The target was uroporphyrin-III C-methyltransferase from Burkholderiales: MPHAKRKSLKIFVKRAYEDATPEDGYRVLVDRLWPRGRSKEILALGQWARDLAPSAALRKWFGHTPTRWEAFQRRYRLELDAQEQQQRMRSLLADAKGQPITLVYGAKDEEHNQAIVLRDVLSHLSEE

The starting design was a 63-residue minibinder: SQELLDLQYRASQEIRLIFYRRKIGPPATEAEVAAYQEKYGEKFDDEFEDELEVEKVRWLAAQ

Co-folded model of the target and the binder:
């Protein structure tokens, strides 16, 4: 079917301890706990999507342990497969209103964190 | 909404303050709280996430 492919949203990740910039667009915090020492004004969030963060059990099991990264990704994707989580992700995409999305996270490990996984899942979902 | 975000933010801040004061013990001055958060906040969050969530729910219900 000659259907123009929907332009994908640009979705980024940024640590909560880096400065917000206008290029970040719709900023979404994806931690269950608010980043310590950061004011609401500094974070400049459009949304706190705490319910999309990994379950407490999964986060504690992972503990930002690199050897568990592959298993963490699989388990977190499984959590995100739940119908309620799918609905939350679609609502988040709609709330962005076509802006870029920046997923804000607190973890020190910038390469092995939940925001990386959620970015990929949201990007894929936005192309459906 | 920004109202919901503000309420959740305030709940998070107040509940952390309550727990820090419990850990420090009276009188738990503002300086002591700040020092505790700087030194122990990361470990505290990792160890007490579930308890913080329970108390946040209670705090929100009282609003």
């Amino acid at each position: 079917m000659p259907h123009a492919k929907r332009k994908s949203l640009k979705i980024f990740v940024k640590r909560a301890y880096e400065d917000a910039t206008p290029e970040d667009g719709y900023r979404v915090l994806v931690d269950r706990l608010w980043p310590r020492g950061r004011s609401k004004e500094i974070l400049a969030l459009g949304q706190w999507a705490r319910d999309l963060a990994p379950s407490a059990a999964l986060r504690k099991w992972f503990g930002h342990t690199p050897t568990r990264w592959e298993a963490f990704q699989r388990r977190y994707r499984l959590e995100l497969d739940a119908q309620e989580q799918q609905q939350r992700m679609r609502s988040l995409l709609a709330d962005a209103k076509g802006q870029p999305i920046t997923l804000v996270y607190g973890a020190k490990d910038e390469e092995h964190n939940q925001a990386i996984v959620l970015r990929d899942v949201l990007s894929h979902l936005s192309e459906e | 909404s920004q109202e919901l975000l503000d309420l959740q933010y305030r709940a998070s801040q107040e509940i952390r303050l309550i727990f820090y004061r419990r850990k420090i013990g009276p009188p738990a001055t503002e300086a002591e709280v700040a020092a505790y958060q700087e030194k122990y906040g990361e470990k505290f969050d990792d160890e007490f996430e579930d308890e913080l969530e329970v108390e946040k729910v209670r705090w929100l219900a009282a609003q």

The site combined basic target residues (R32, R36, K40, R50, R59, K60 and K108) with hydrophobic loop residues (L33, W34, L45 and W48). The binder met it with two helices. All structures and binding effects described here were computed, and none is an experimental observation.

Each candidate was compared with the reference, the best design up to that point, beginning with the starting design. Residues belong to the binder unless attributed to the target.

## Candidate 1: L5A

L5, in helix 1, rested against target K40, L45 and Q47. Its replacement by alanine was predicted to be severely damaging. No reliable bound arrangement emerged, possibly because a methyl group could not fill the space leucine had occupied.

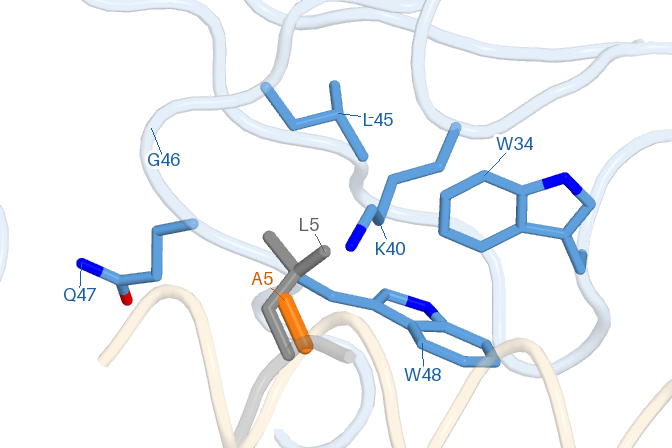
L5A overlaid on the reference pose near target K40, L45 and Q47, with the old side chain gray, the new one orange and target residues blue. Dashes in these pictures mark polar contacts in a single prediction; the discussion ignores those that don't recur across predictions.

## Candidate 2: R16Y

Tyrosine replaced R16 of helix 1, which hydrogen-bonded to the backbone of target W34 and lay against target R36. Predicted binding was much weaker, and the pose was uncertain. A rigid ring probably could not reproduce arginine's flexible reach to the backbone.

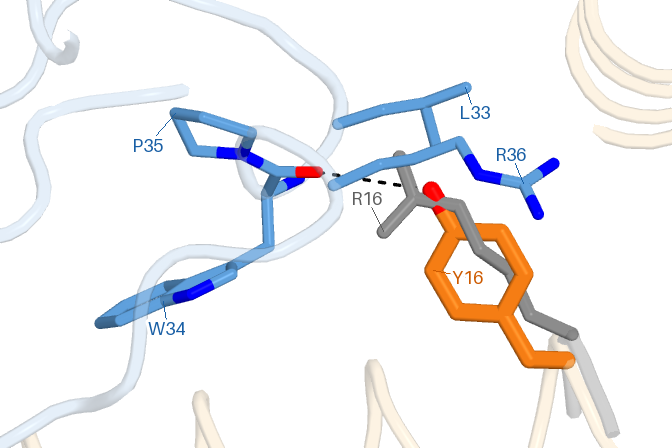
R16Y with target W34 and R36.

## Candidate 3: D45W

In helix 2, D45 touched target L33 and formed a salt bridge with target R36. The tryptophan variant was expected to be a weaker binder. It could not be placed confidently, suggesting that added hydrophobic surface did not compensate for the charge pair.

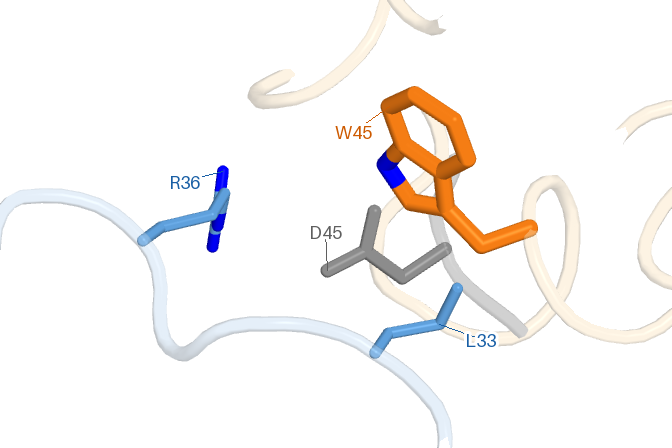
D45W beside target L33 and R36.

## Candidate 4: E42L

Leucine replaced E42, the helix 2 salt-bridge partner of target K108. The result was a large predicted loss, with no dependable pose. Removing an acid from these basic surroundings may have contributed.

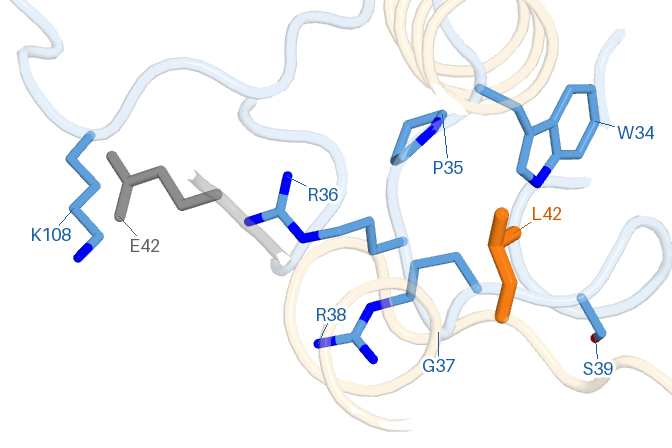
E42L on the reference pose, near target R36 and K108.

## Candidate 5: R16H

R16, which contacted the target's W34 backbone and R36, was changed to histidine. This was predicted to be highly damaging, and the binding geometry was unresolved. Like tyrosine, the shorter and mostly neutral histidine probably lacked arginine's combination of reach and hydrogen-bond donors.

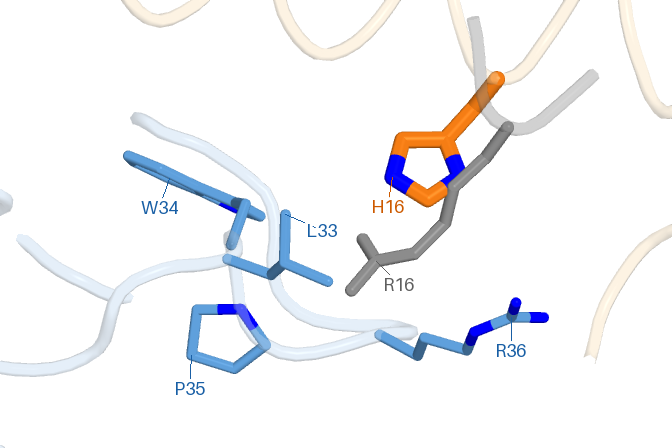
R16H with target W34 and R36.

## Candidate 6: E49D

E49, in helix 2, paired with target R32 and R59 and touched target L33. With aspartate there, predicted binding was far weaker and no convincing pose was found. Because the charge was preserved, the likely cause was a side chain one methylene too short.

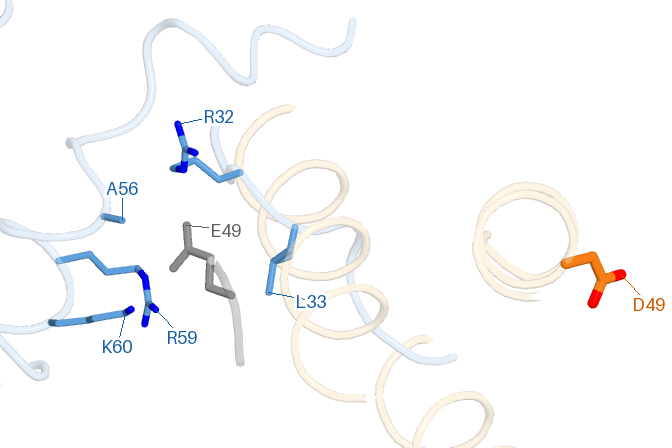
E49D on the reference pose, near target R32, L33 and R59.

## Candidate 7: L5R

Arginine took the place of L5 against target K40, L45 and Q47. The candidate was expected to be a much weaker binder. Its placement was uncertain, but a positive charge beside target K40 plausibly disrupted a spot suited to leucine.

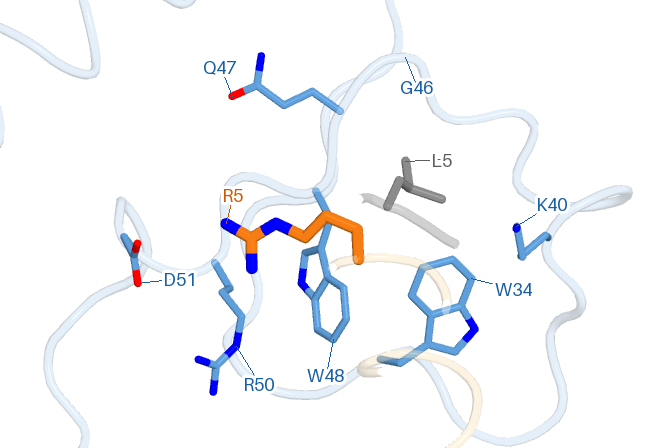
L5R with target K40, Q47 and W48.

## Candidate 8: D6W and Y9M

In helix 1, tryptophan replaced D6, which paired with target K40, and methionine replaced Y9, which lay against target W34, S39 and K40. A large predicted loss followed, without a reliable pose. Losing the salt bridge, the aromatic packing or both could have been responsible.

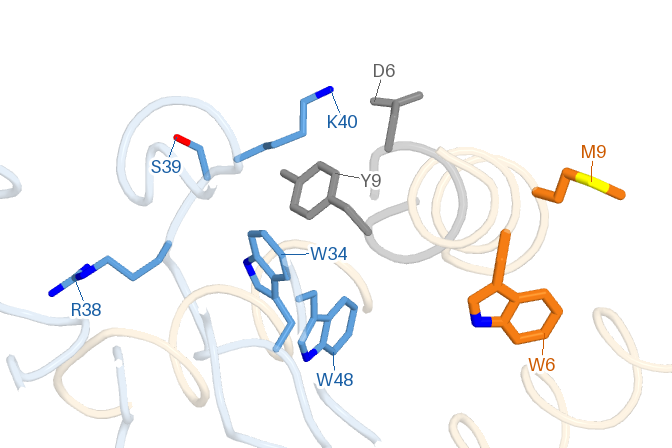
D6W and Y9M on the reference pose, near target W34 and K40.

## Candidate 9: E53Y

E53, in helix 2, formed a salt bridge with target R50. Tyrosine at this position was predicted to be very damaging. The complex was poorly defined, and a neutral ring was presumably no substitute for a carboxylate facing arginine.

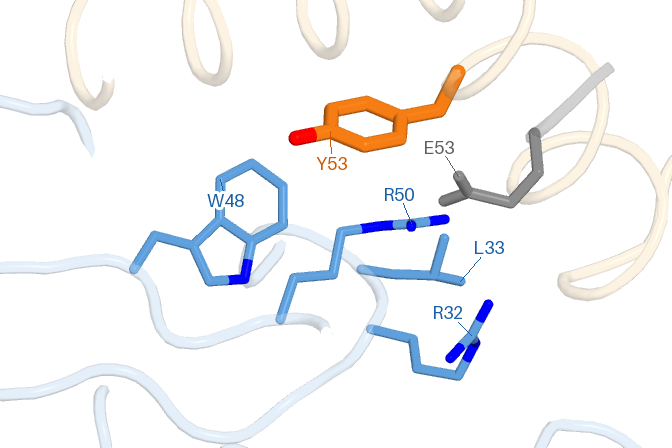
E53Y with target R32 and R50.

## Candidate 10: Q13W

Q13 of helix 1, which only grazed target W34, became tryptophan. Predicted binding was much weaker, with no trustworthy pose. The slight original contact did not explain this, although the bulky indole may have crowded the target loop.

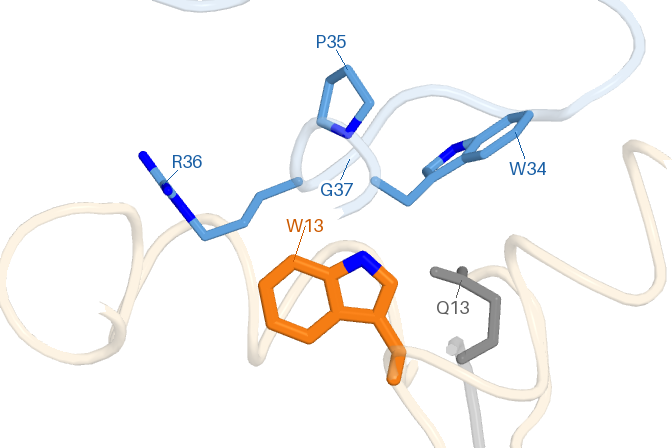
Q13W on the reference pose, near target W34, P35 and R36.

## Candidate 11: E42W and D45M

These substitutions replaced E42, paired with target K108, and D45, which engaged target L33 and R36. The candidate was expected to be a weaker binder and had no well-defined pose. Loss of the acids was a plausible cause, though it did not explain why the penalty was smaller than for E42L alone.

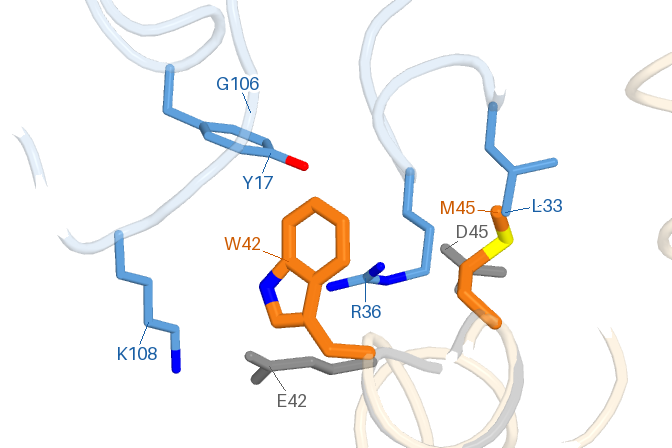
E42W and D45M on the reference pose, near target L33, R36 and K108.

## Candidate 12: L5I and E42Q

Isoleucine replaced L5, next to target K40, L45 and Q47, while glutamine replaced E42, opposite target K108. Together they were predicted to be damaging, and the new contacts could not be established. Either altered branching or lost charge may have mattered.

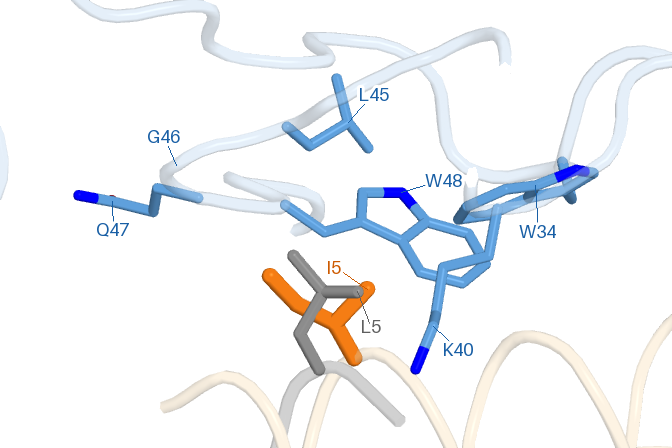
L5I with target K40, L45 and Q47.

## Candidate 13: E53K

Lysine reversed the charge of E53, the partner of target R50. The predicted loss was large, and the binder had no settled position. Repulsion was likely, although E53Y suggested that losing the acid was costly even without it.

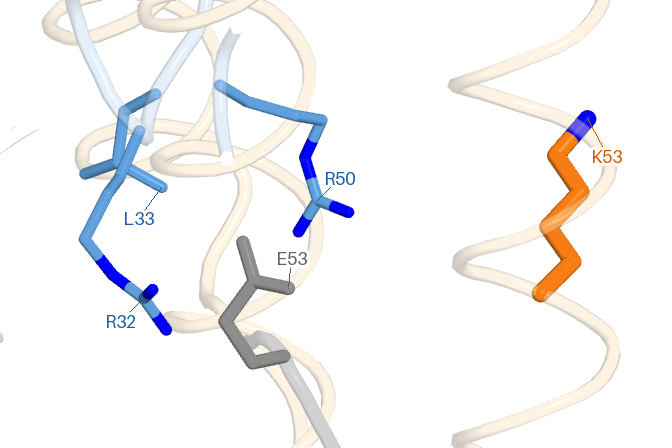
E53K on the reference pose, near target R32 and R50.

## Candidate 14: Q2W and D6Q

Tryptophan replaced Q2 of helix 1, hydrogen-bonded to the backbone of target L45, and glutamine replaced D6, paired with target K40. Predicted binding was far weaker, with no credible pose. Candidate 8 had also lost D6, hinting that this acid mattered, but neither candidate isolated it.

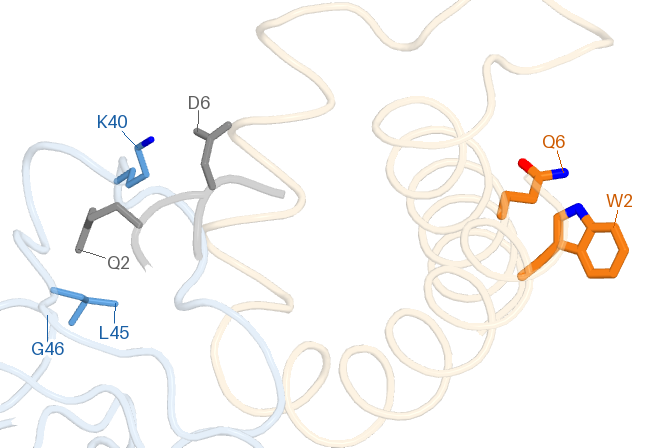
Q2W and D6Q on the reference pose, near target K40 and L45.

## Candidate 15: K56I

K56, in helix 2, lay close to the similarly charged target R50. Changing it to isoleucine was predicted to be advantageous, and this candidate became the reference. I56 only brushed target L33, so relief of repulsion was a likelier explanation than new packing at this position. Elsewhere, Q2 gained a hydrogen bond to target K40, D6 packed against that lysine, and L5 reached target G46.

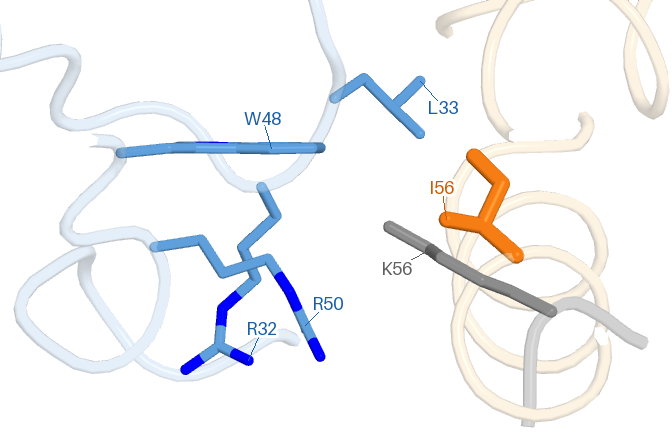
K56I with target L33 and R50.

## Candidate 16: D45Y and E49Q

With K56I retained, tyrosine replaced D45 and glutamine replaced E49. Both acids had touched target L33, and they had paired with target R36 and R59, respectively. The outcome was a predicted loss.

Both new residues kept the packing, with Y45 hydrogen-bonding to the target's W34 backbone and Q49 to target R59. These neutral bonds apparently did not make up for the salt bridges, even though E53 gained one with target R59. Q2 and L5 also lost contacts.

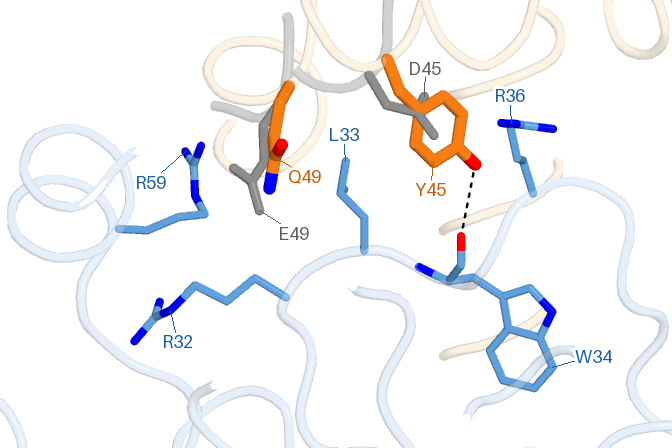
D45Y and E49Q with target L33, W34, R36 and R59.

## Candidate 17: I15L

I15, in helix 1, had no persistent target contact. Leucine was predicted to be tolerated, with essentially no change, so the reference was kept. L15 likewise stayed clear of the target, which probably explained the neutral result despite some shifted contacts at Q2, L5 and S12.

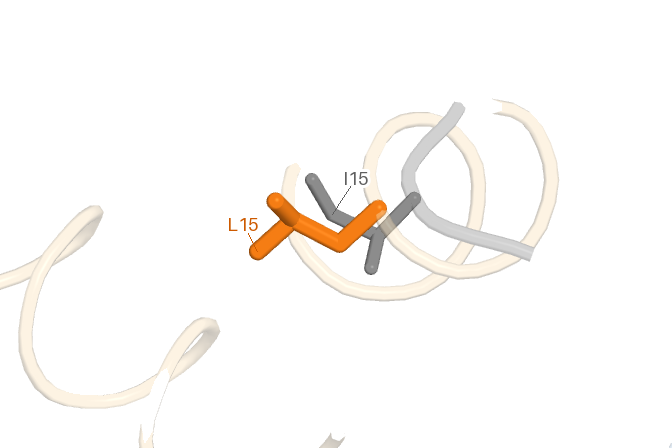
I15L, with no target residue close enough to draw.

## Candidate 18: L60F

Phenylalanine replaced L60, a helix 2 residue without lasting target contact. The candidate was expected to be a much weaker binder. F60 did not engage the target either, while D45 lost its packing against target L33 and contacts shifted at Q2, L5 and D50. Direct contacts offered no explanation, but the larger ring may have disturbed the binder's own helix packing.

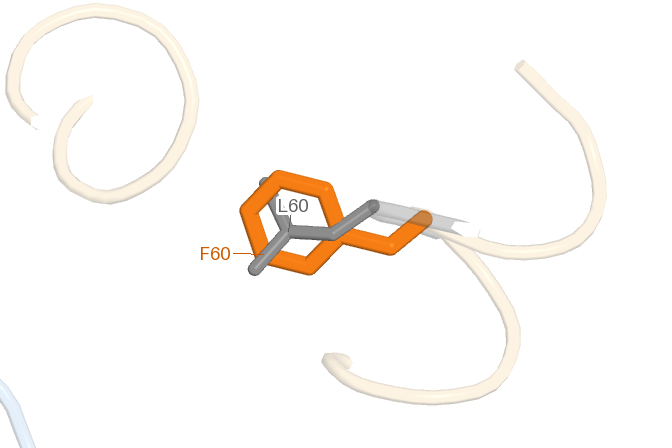
L60F, with no target residue nearby.

## Candidate 19: I18K and F44Y

Lysine replaced I18 in helix 1 and tyrosine replaced F44 in helix 2, where neither original residue consistently touched the target. Predicted binding was stronger, and both substitutions joined K56I in the reference.

The new side chains also stayed off the interface. However, Q8 gained a hydrogen bond to the backbone of target W48, S12 packed against that tryptophan, and D46 paired with target R59, while Q2 and L5 lost some contacts. The more polar residues may have adjusted how the helices sat, but their individual effects could not be separated.

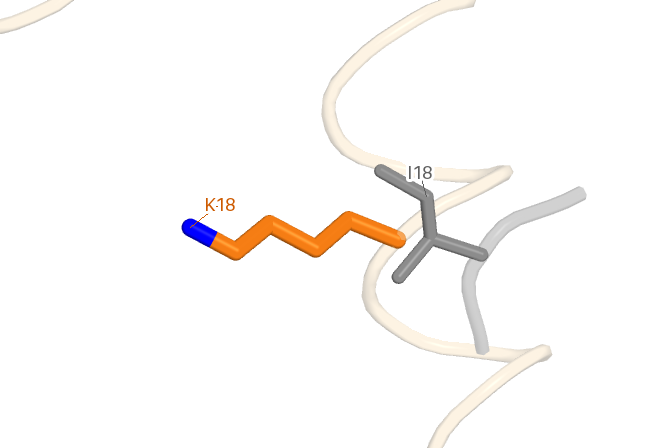
I18K, with no target residue in drawing range.

## Final design and target preferences

The best design carried I18K, F44Y and K56I and was expected to be a much stronger binder than the starting design: SQELLDLQYRASQEIRLKFYRRKIGPPATEAEVAAYQEKYGEKYDDEFEDELEVEIVRWLAAQ

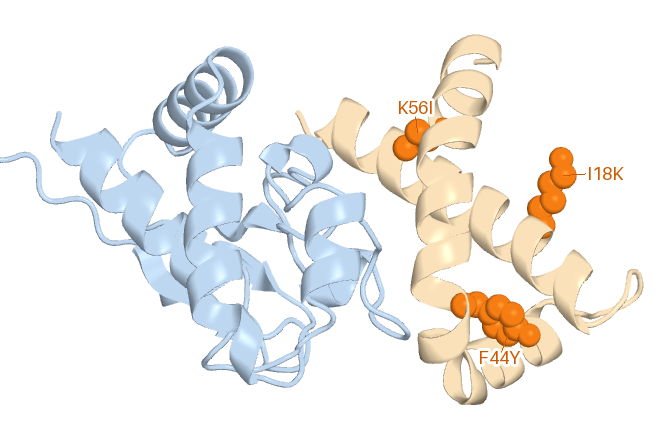
The final complex, with the target pale blue, the binder pale orange and the substituted side chains as orange spheres.

The predictions favored an acidic helix 2 facing the target's basic surface. In the confidently modelled final complex, E42 and D45 paired with target R36, D46 and E49 with target R59, D50 with target K60, and E53 with target R32 and R50. Glutamate's length appeared important at position 49. Hydrophobic F48 and L52 added packing against target L33 and R50, respectively.

On helix 1, the favored design kept leucine at position 5 against target K40 and L45, an acid at 6 for target K40, and an aromatic ring at 9 beside target W34. Q2 and Q8 supplied hydrogen bonds to the target backbone, and the small S12 lay against target W48. Arginine was preferred at 16 over either ring tested, although it was not among the final contacts.

The predictions argued against removing or shortening interface acids, placing positive charge near target K40 or R50, and introducing bulky aromatics at positions 13 or 60. They favored an uncharged side chain at 56 and, away from the interface, the combination of K18 and Y44.